The target is a DUF1127 domain-containing protein from Rhodobacterales.

Target sequence: MAAAHQISAVSVASPAGILDALMVKFTRYRMYRKTVSELSALSGHDLADLGLHRSEIQRVAYQAAYENN

Starting nanobody, numbered sequentially along the chain: EVQLVESGGGLVQAGGSLRLSCAASGFTFDYYNSYWYRQAPGKQRVVVASILGRSYTLYSNSVKGRFTISRDNAKNTVYLQMNSLKPEDTAVYYCARSSYGGGDDPTHWGQGTQVTVSS

Predicted complex (target, then binder):
Amino acid sequence: MAAAHQISAVSVASPAGILDALMVKFTRYRMYRKTVSELSALSGHDLADLGLHRSEIQRVAYQAAYENN
Amino acid sequence: EVQLVESGGGLVQAGGSLRLSCAASGFTFDYYNSYWYRQAPGKQRVVVASILGRSYTLYSNSVKGRFTISRDNAKNTVYLQMNSLKPEDTAVYYCARSSYGGGDDPTHWGQGTQVTVSS
């Protein structure tokens, strides 16, 4: 079916859409850094109560900011 | 700026349930961290639950399995569902949340809501 082979530019990202995507990525990076800071400020006792060791702070912050949206 | 208001505290018998709410007004965005702390009489304020970003939850051992933190972004509200309450859960409960754009420590705190669990 020859007419079905036309390719429309239906998914071309606009400049505003590209800027929004960059803003989202920047916001998630800031949240990652904030989460690292907040968890690092907890006492060792508070961290352990929450089931965390200090070695896990970066992994948890990354998962919270990027993977569990 | 963001303002936080806790509600839902009160007097309840042991074994009962309460749901605390932390409603925010002002500017917010989808990805922020929220915490519930409590301060029992004569004790330091301690963290009991957190929700990091949209859905990553952590609980202190003393409340795990009994308390559930959740969020409703459409209502700009964080909840703490407290089940199987014990007299040792008696405290003033505070919500806190990270400010937009990073920085140190939570910068937005509520006024606190009293929870009293009678035996």
């Amino acid at each position: 079916m020859a007419a079905a082979h036309q390719i429309s530019a239906v998914s071309v990202a606009s400049p505003a859409g590209i800027l929004d995507a960059l803003m989202v990525k920047f916001t998630r990076y800031r949240m990652y850094r904030k989460t690292v800071s907040e968890l690092s400020a907890l006492s060792g006792h508070d961290l352990a109560d929450l089931g965390l060791h200090r070695s896990e702070i970066q992994r948890v912050a990354y998962q919270a900011a990027y993977e569990n949206n | 700026e963001v303002q936080l208001v806790e509600s839902g505290g009160g007097l309840v018998q042991a074994g009962g349930s309460l749901r605390l709410s932390c409603a925010a007004s002002g500017f917010t965005f989808d990805y922020y961290n929220s915490y519930w702390y409590r301060q029992a009489p004569g004790k330091q304020r301690v963290v009991v639950a957190s929700i990091l970003g949209r859905s990553y939850t952590l609980y202190s051992n003393s409340v795990k399995g009994r308390f559930t933190i959740s969020r409703d972004n459409a209502k700009n509200t964080v909840y703490l569902q407290m089940n199987s309450l014990k007299p040792e859960d008696t405290a003033v409960y505070y919500c806190a949340r990270s400010s937009y754009g990073g920085g140190d420590d939570p910068t937005h705190w509520g006024q606190g809501t009293q929870v009293t669990v009678s035996s």

All structures and outcomes described here were predicted computationally, and none was measured.

## Step 1: positions 29, 99 and 102

The binder received isoleucine in place of Phe29, histidine in place of Ser99 and tyrosine in place of Gly102. Phe29 had no stable contact, while Ser99 and Gly102 grazed target Lys34 and Arg30, respectively. The variant ranked about level with the start, which remained the working design. Only His99 reached the target, and faintly, so the larger CDR3 side chains probably added little.

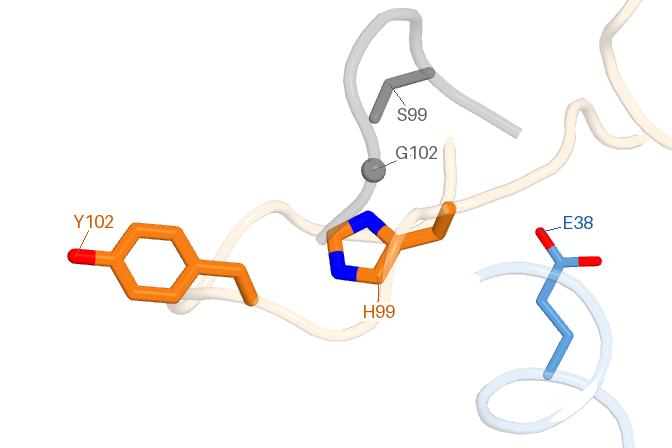
Histidine in place of Ser99 and tyrosine in place of Gly102 near target Glu38, with the old binder overlaid on the new pose (old side chains gray, new orange, target residues blue). Dashes in these pictures mark polar contacts in a single prediction; only those that persist from model to model count as bonds in the text.

## Step 2: positions 33, 58 and 101

This step put leucine in place of Asn33, aspartate in place of Leu58 and valine in place of Gly101. Asn33 had hydrogen-bonded to target Thr35 and Glu38, Leu58 had rested against target Leu50 and Leu52, and Gly101 had brushed target Arg30. The result ranked far worse and could not be placed reliably on the target. Removing hydrogen-bonding groups and putting a charge against leucines were both plausible causes.

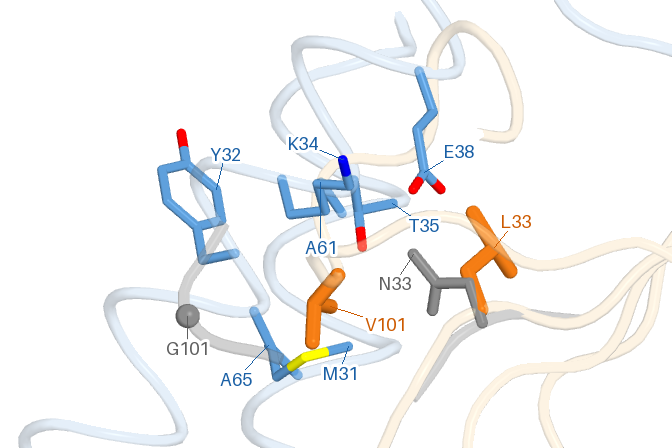
Valine in place of Gly101 and leucine in place of Asn33, overlaid on the earlier pose, with target Lys34, Thr35 and Glu38.

## Step 3: position 31

Valine went in place of Tyr31, a CDR1 residue that skimmed target Met31 and Asn69. The ranking hardly moved. Valine packed against Met31, but binder Arg54 lost its hydrogen bond to the target, so small gains and losses may have cancelled.

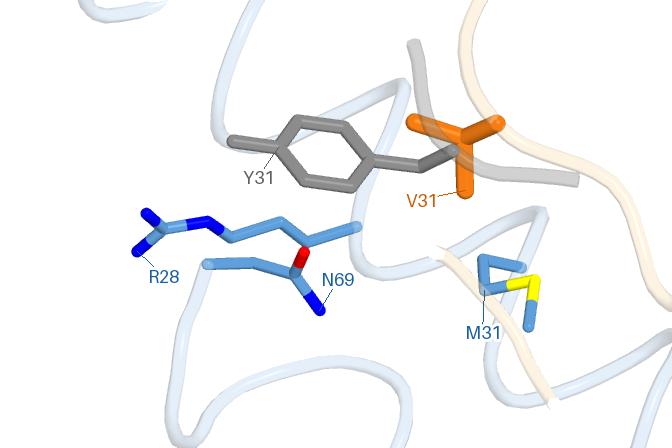
Valine in place of Tyr31, with target Arg28, Met31 and Asn69.

## Step 4: positions 31, 54 and 59

The substitutions were glycine in place of Tyr31, tyrosine in place of Arg54 and methionine in place of Tyr59. Arg54 in CDR2 had packed against target Asn69 and bonded to its backbone, while both original tyrosines made only glancing contacts. Predicted binding was essentially unchanged. Tyr54 still lay against Asn69, and a backbone hydrogen bond from Gly31 to target Lys34 perhaps offset the one lost.

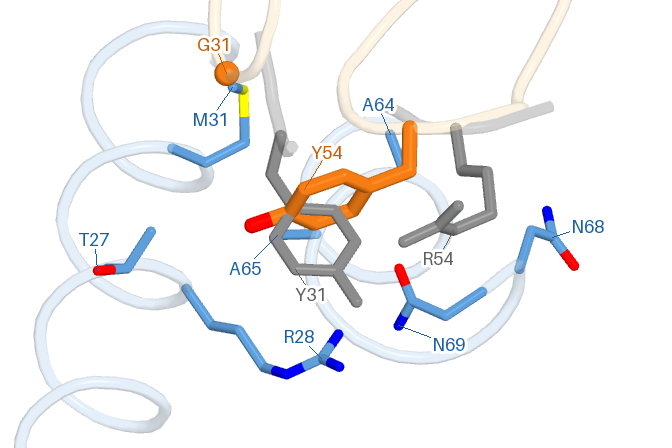
Tyrosine in place of Arg54 and glycine in place of Tyr31, with target Met31, Ala64 and Asn69.

## Step 5: positions 52 and 98

Next came isoleucine in place of binder Leu52, which lay against target Thr35 and Ala64, and tryptophan in place of Ser98, which grazed target Lys34 and Glu38. This ranked much like the working design. Isoleucine kept leucine's contacts. Tryptophan packed against target Glu38 and Ala41, but binder Tyr35 lost its packing on Glu38, suggesting a trade with no net gain.

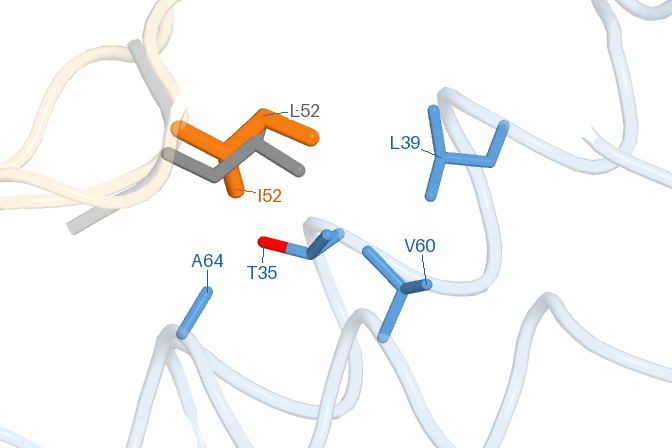
Isoleucine in place of binder Leu52, with target Thr35, Leu39, Val60 and Ala64.

## Step 6: positions 54, 102 and 106

The binder took leucine in place of Arg54, serine in place of Gly102 and threonine in place of Pro106. Of these, only Arg54 had a substantial contact, with target Asn69. The ranking stayed about the same. Leu54 held Asn69 through packing and a backbone hydrogen bond, so arginine's charge appeared dispensable.

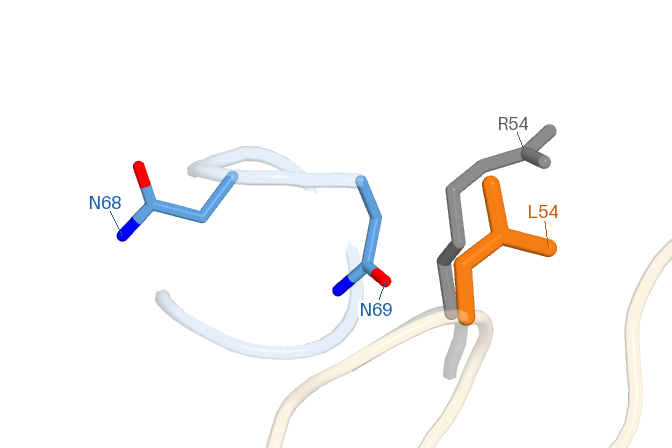
Leucine in place of Arg54, with target Asn68 and Asn69.

## Step 7: positions 31, 54 and 105

This step combined phenylalanine in place of Tyr31, proline in place of Arg54 and serine in place of Asp105. Tyr31 had skimmed target Met31 and Asn69, Arg54 had held Asn69, and the Asp105 backbone had bonded to target Lys34. The variant ranked better and became the working design.

The new residues made faint contacts at most. Elsewhere, binder Tyr32 settled against target Lys34, and binder Leu52 exchanged target Ala64 for Leu39. Proline restricts the backbone and may have favored a useful CDR2 shape, but no substitution was isolated.

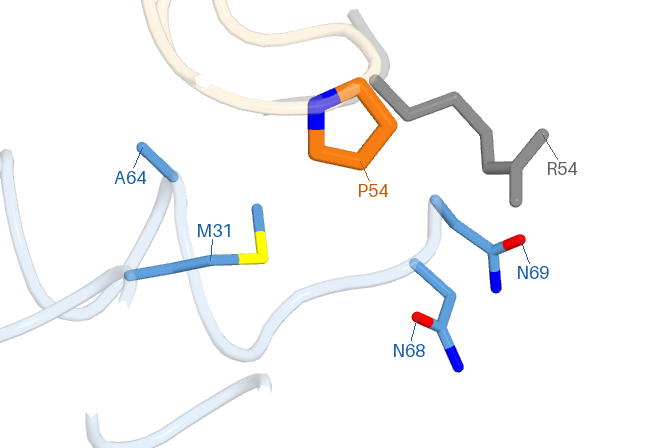
Proline in place of Arg54, with target Met31, Ala64, Asn68 and Asn69.

## Step 8: position 101

Tryptophan was tried in place of Gly101, a CDR3 residue in light contact with target Lys34. The variant was predicted to bind more weakly and was dropped. The indole found no stable partner, and binder Tyr32 and Leu52 lost packing. The loop may have accommodated the bulk only by disturbing other contacts.

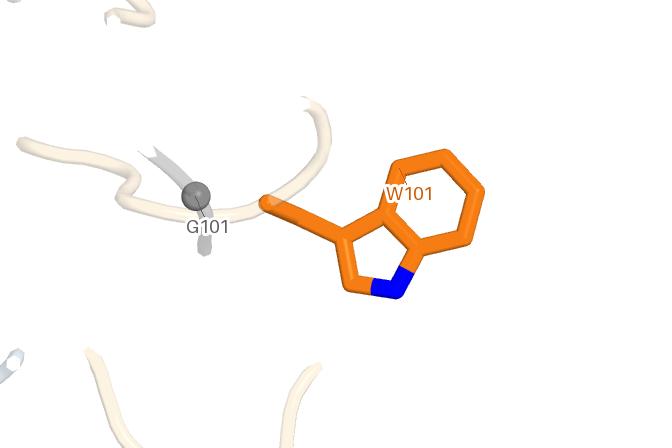
Tryptophan in place of Gly101, with the old binder overlaid on the new pose and no target residue near enough to draw.

## Step 9: positions 53 and 104

The binder received tryptophan in place of Gly53 and glycine in place of Asp104. Gly53 in CDR2 had scarcely reached target Met31 and Ala64, and Asp104 in CDR3 had leaned on target Ser37. The pair ranked better and was carried forward.

Trp53 spread over target Thr27, Arg28 and Met31, and binder Phe31 joined it against Thr27 and Met31. Gly104 formed a backbone hydrogen bond to Ser37. The broad indole probably covered helix surface that glycine had left bare, though either substitution could have contributed.

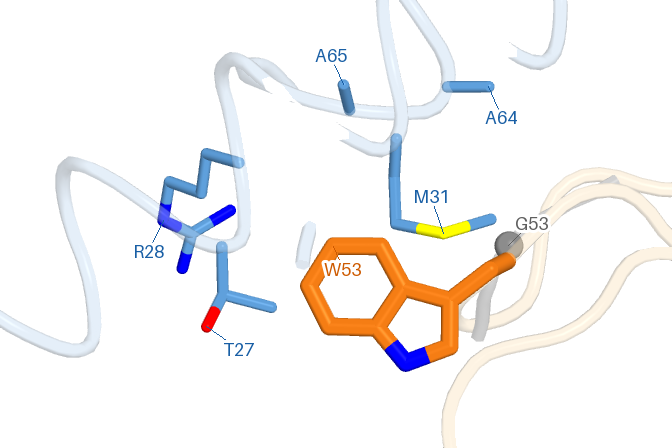
Tryptophan in place of Gly53, with target Thr27, Arg28, Met31 and Ala65.

## Step 10: positions 53 and 104

Leucine went in place of Trp53, which covered target Thr27, Arg28 and Met31, and methionine in place of Gly104, which bonded to target Ser37. This ranked far worse. Leucine reached only Met31, and the Ser37 bond vanished along with hydrogen bonds to target Lys34 and Glu38. Reduced coverage and a disturbed CDR3 were both likely costs.

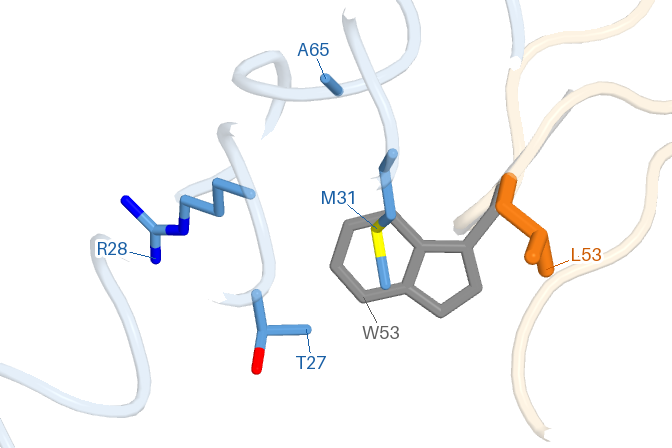
Leucine in place of Trp53, with target Thr27, Arg28, Met31 and Ala65.

## Step 11: position 56

The one substitution was leucine in place of Tyr56, a CDR2 residue that lay across target Val60, Gln63 and Ala64 and hydrogen-bonded to Gln63. Predicted binding changed little, and tyrosine stayed. Leucine still packed against Gln63 and Ala64, suggesting that neither the ring nor its hydroxyl was essential.

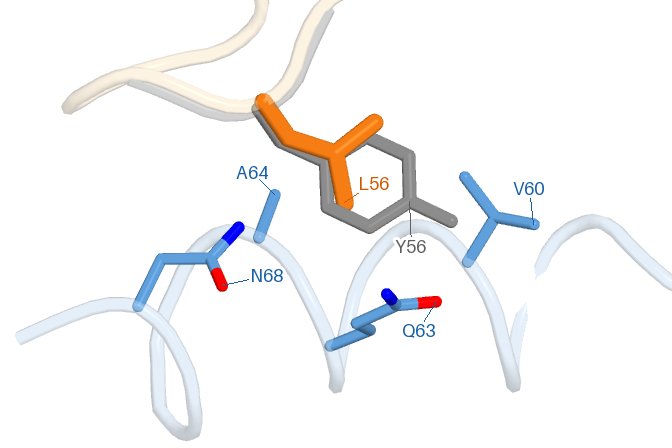
Leucine in place of Tyr56, with target Val60, Gln63 and Ala64.

## Step 12: position 98

Asparagine went in place of Ser98 in CDR3, which by now both packed against and hydrogen-bonded to target Glu38. Predicted to bind more tightly, this variant became the working design. Asn98 made the same kinds of contact, and framework Ser60 regained packing against target Asp49. The longer amide may have met the Glu38 carboxylate with better geometry, though the contacts alone did not show this.

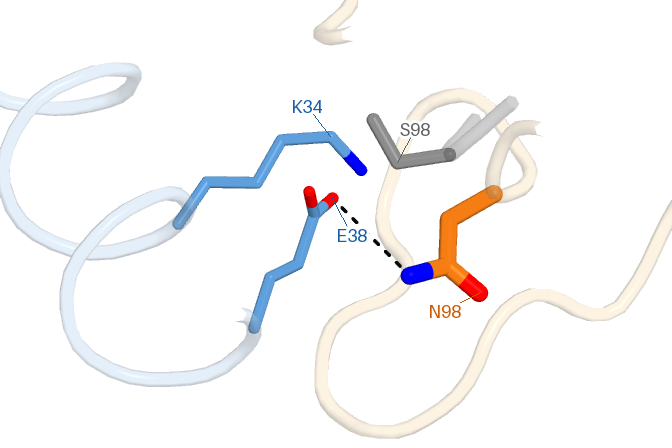
Asparagine in place of Ser98, with target Lys34 and Glu38.

## Step 13: positions 35 and 58

This step put arginine in place of Tyr35 and phenylalanine in place of Leu58. Tyr35 had packed against and bonded to target Glu38, while Leu58 had sat on target Leu50 and Leu52. The variant ranked far worse.

Phe58 kept both leucine contacts, but Arg35 formed no salt bridge with Glu38 and merely brushed target Leu42. CDR3 also lost hydrogen bonds to target Glu38 and Lys34. Losing the tyrosine seemed the likelier cause, although it was not tested alone.

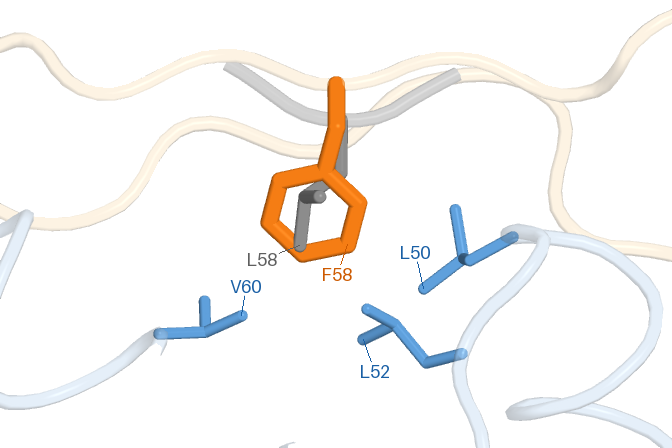
Phenylalanine in place of Leu58, with target Leu50, Leu52 and Val60.

## Step 14: positions 53, 101 and 104

The substitutions were glycine in place of Trp53, serine in place of Gly101 and aspartate in place of Gly104. Trp53 had covered target Thr27, Arg28, Met31 and Ala65, Gly101 had grazed target Lys34, and Gly104 had bonded to target Ser37. Binding was predicted to be far weaker. Gly53 hardly reached Met31, and the other two had no lasting contact. Undoing step 9 probably accounted for much of the loss.

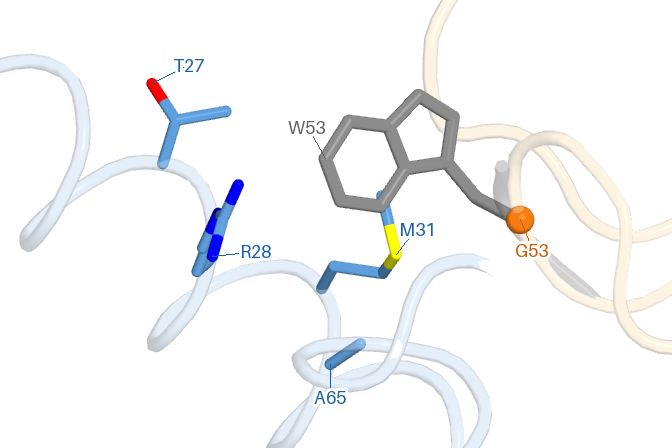
Glycine in place of Trp53, with target Thr27, Arg28, Met31 and Ala65.

## Step 15: positions 53, 59 and 98

The binder took arginine in place of Trp53, arginine in place of Tyr59 and threonine in place of Asn98. These had respectively covered the patch around target Met31, skimmed target Asp49 and Leu50, and bonded to target Glu38. The combination ranked far worse. Positions 59 and 98 kept their contacts, but Arg53 held only Met31, and binder Tyr100 let go of target Arg30 and Lys34. A flexible, charged chain was probably a poor replacement for the flat indole.

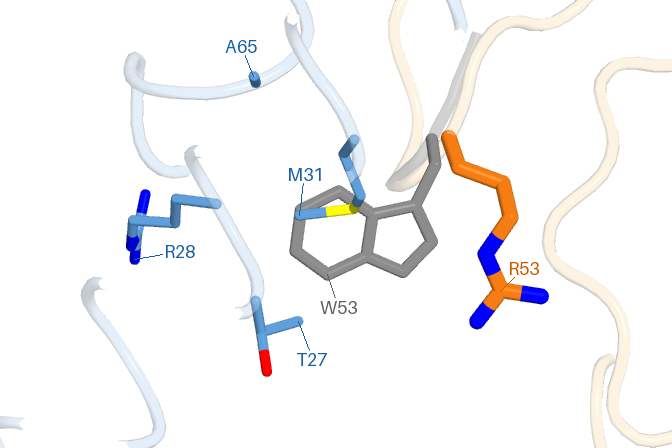
Arginine in place of Trp53, with target Thr27, Arg28, Met31 and Ala65.

## Step 16: positions 53 and 56

Tyrosine went in place of Trp53, on the patch around target Met31, and glycine in place of Tyr56, on target Val60, Gln63 and Ala64. The result ranked worse. Tyr53 packed only against Met31, and Gly56 made no stable contact. Lost packing at either site could have been responsible.

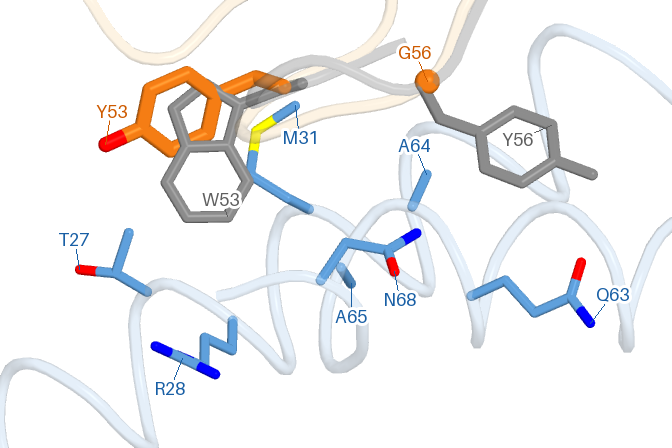
Tyrosine in place of Trp53 and glycine in place of Tyr56, with target Thr27, Met31, Gln63 and Ala64.

## Step 17: positions 55 and 102

This step tried leucine in place of Ser55, which had no stable contact, and asparagine in place of Gly102, whose backbone bonded to target Lys34. The ranking was similar, and neither was kept. Leu55 found no partner, and Asn102 only grazed target Lys34 and Ser37. Neighboring backbone bonds to Lys34 may have made this one expendable.

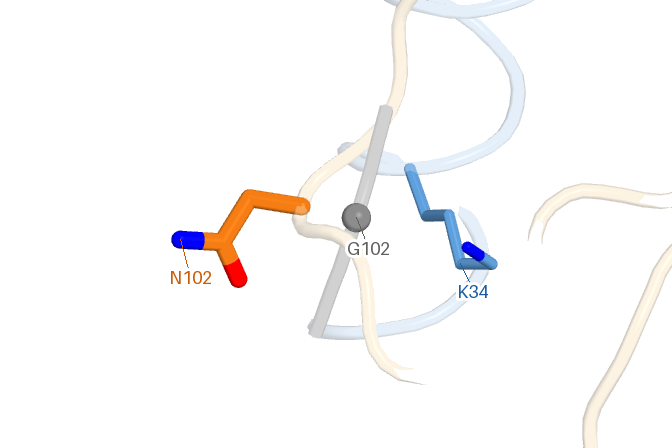
Asparagine in place of Gly102, with target Lys34.

## Step 18: position 32

Phenylalanine went in place of binder Tyr32, a CDR1 residue that lightly touched target Met31. It ranked about level with the working design and was not adopted. The light contact persisted, so the hydroxyl apparently contributed little.

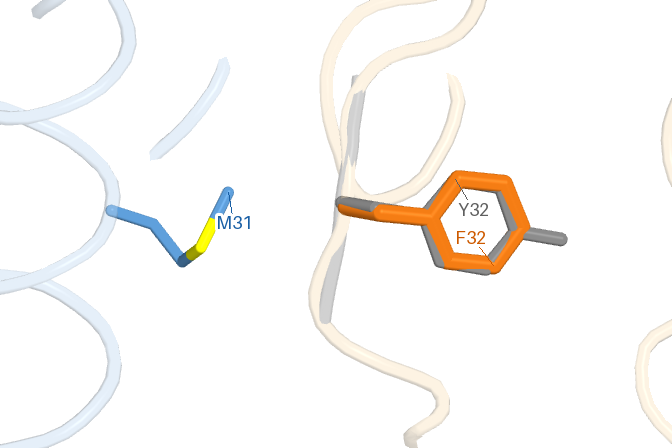
Phenylalanine in place of binder Tyr32, with target Met31.

## The resulting design

The best design was the one from step 12, which ranked far better than the start and had a confidently predicted interface. It carried Phe31, Pro54 and Ser105 from step 7, Trp53 and Gly104 from step 9, and Asn98.

Final sequence: EVQLVESGGGLVQAGGSLRLSCAASGFTFDFYNSYWYRQAPGKQRVVVASILWPSYTLYSNSVKGRFTISRDNAKNTVYLQMNSLKPEDTAVYYCARNSYGGGGSPTHWGQGTQVTVSS

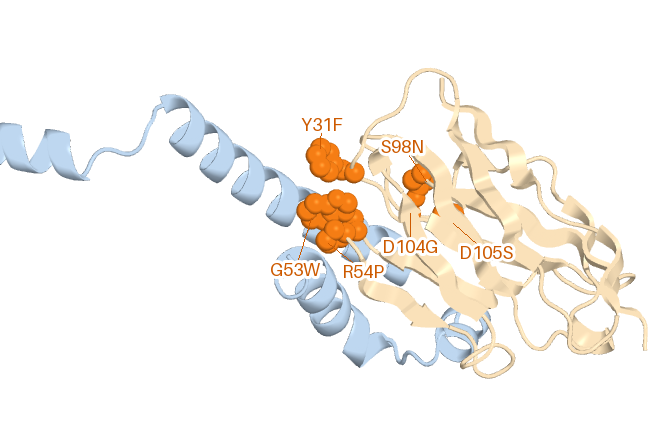
The whole final complex, with the target pale blue, the binder pale orange and side chains that differ from the start as orange spheres.

## What the predictions favored

The predictions favored neutral hydrogen-bond donors around target Glu38, supplied by binder Asn33, Tyr35 and Asn98. CDR3 added backbone bonds to target Lys34 from positions 99, 100 and 102, and to target Ser37 from Gly104.

Around this polar center, they favored hydrophobic packing. Trp53, alongside Phe31, covered the patch around target Met31 more fully than glycine, leucine, arginine or tyrosine did, although position 53 was never changed alone. Binder Leu52 lay against target Thr35, Leu39 and Ala64, while Val47 and Leu58 covered the area around target Leu50. Tyr56 rested on target Val60, Gln63 and Ala64. Isoleucine at 52 and leucine at 56 were tolerated.

The predictions argued against tryptophan at 101. They also disfavored combinations that replaced Trp53, removed the donors at 33 or 35, or put a charge at 58. Substitutions at peripheral binder positions such as 29, 32, 55 and 106 offered no evident predicted gain.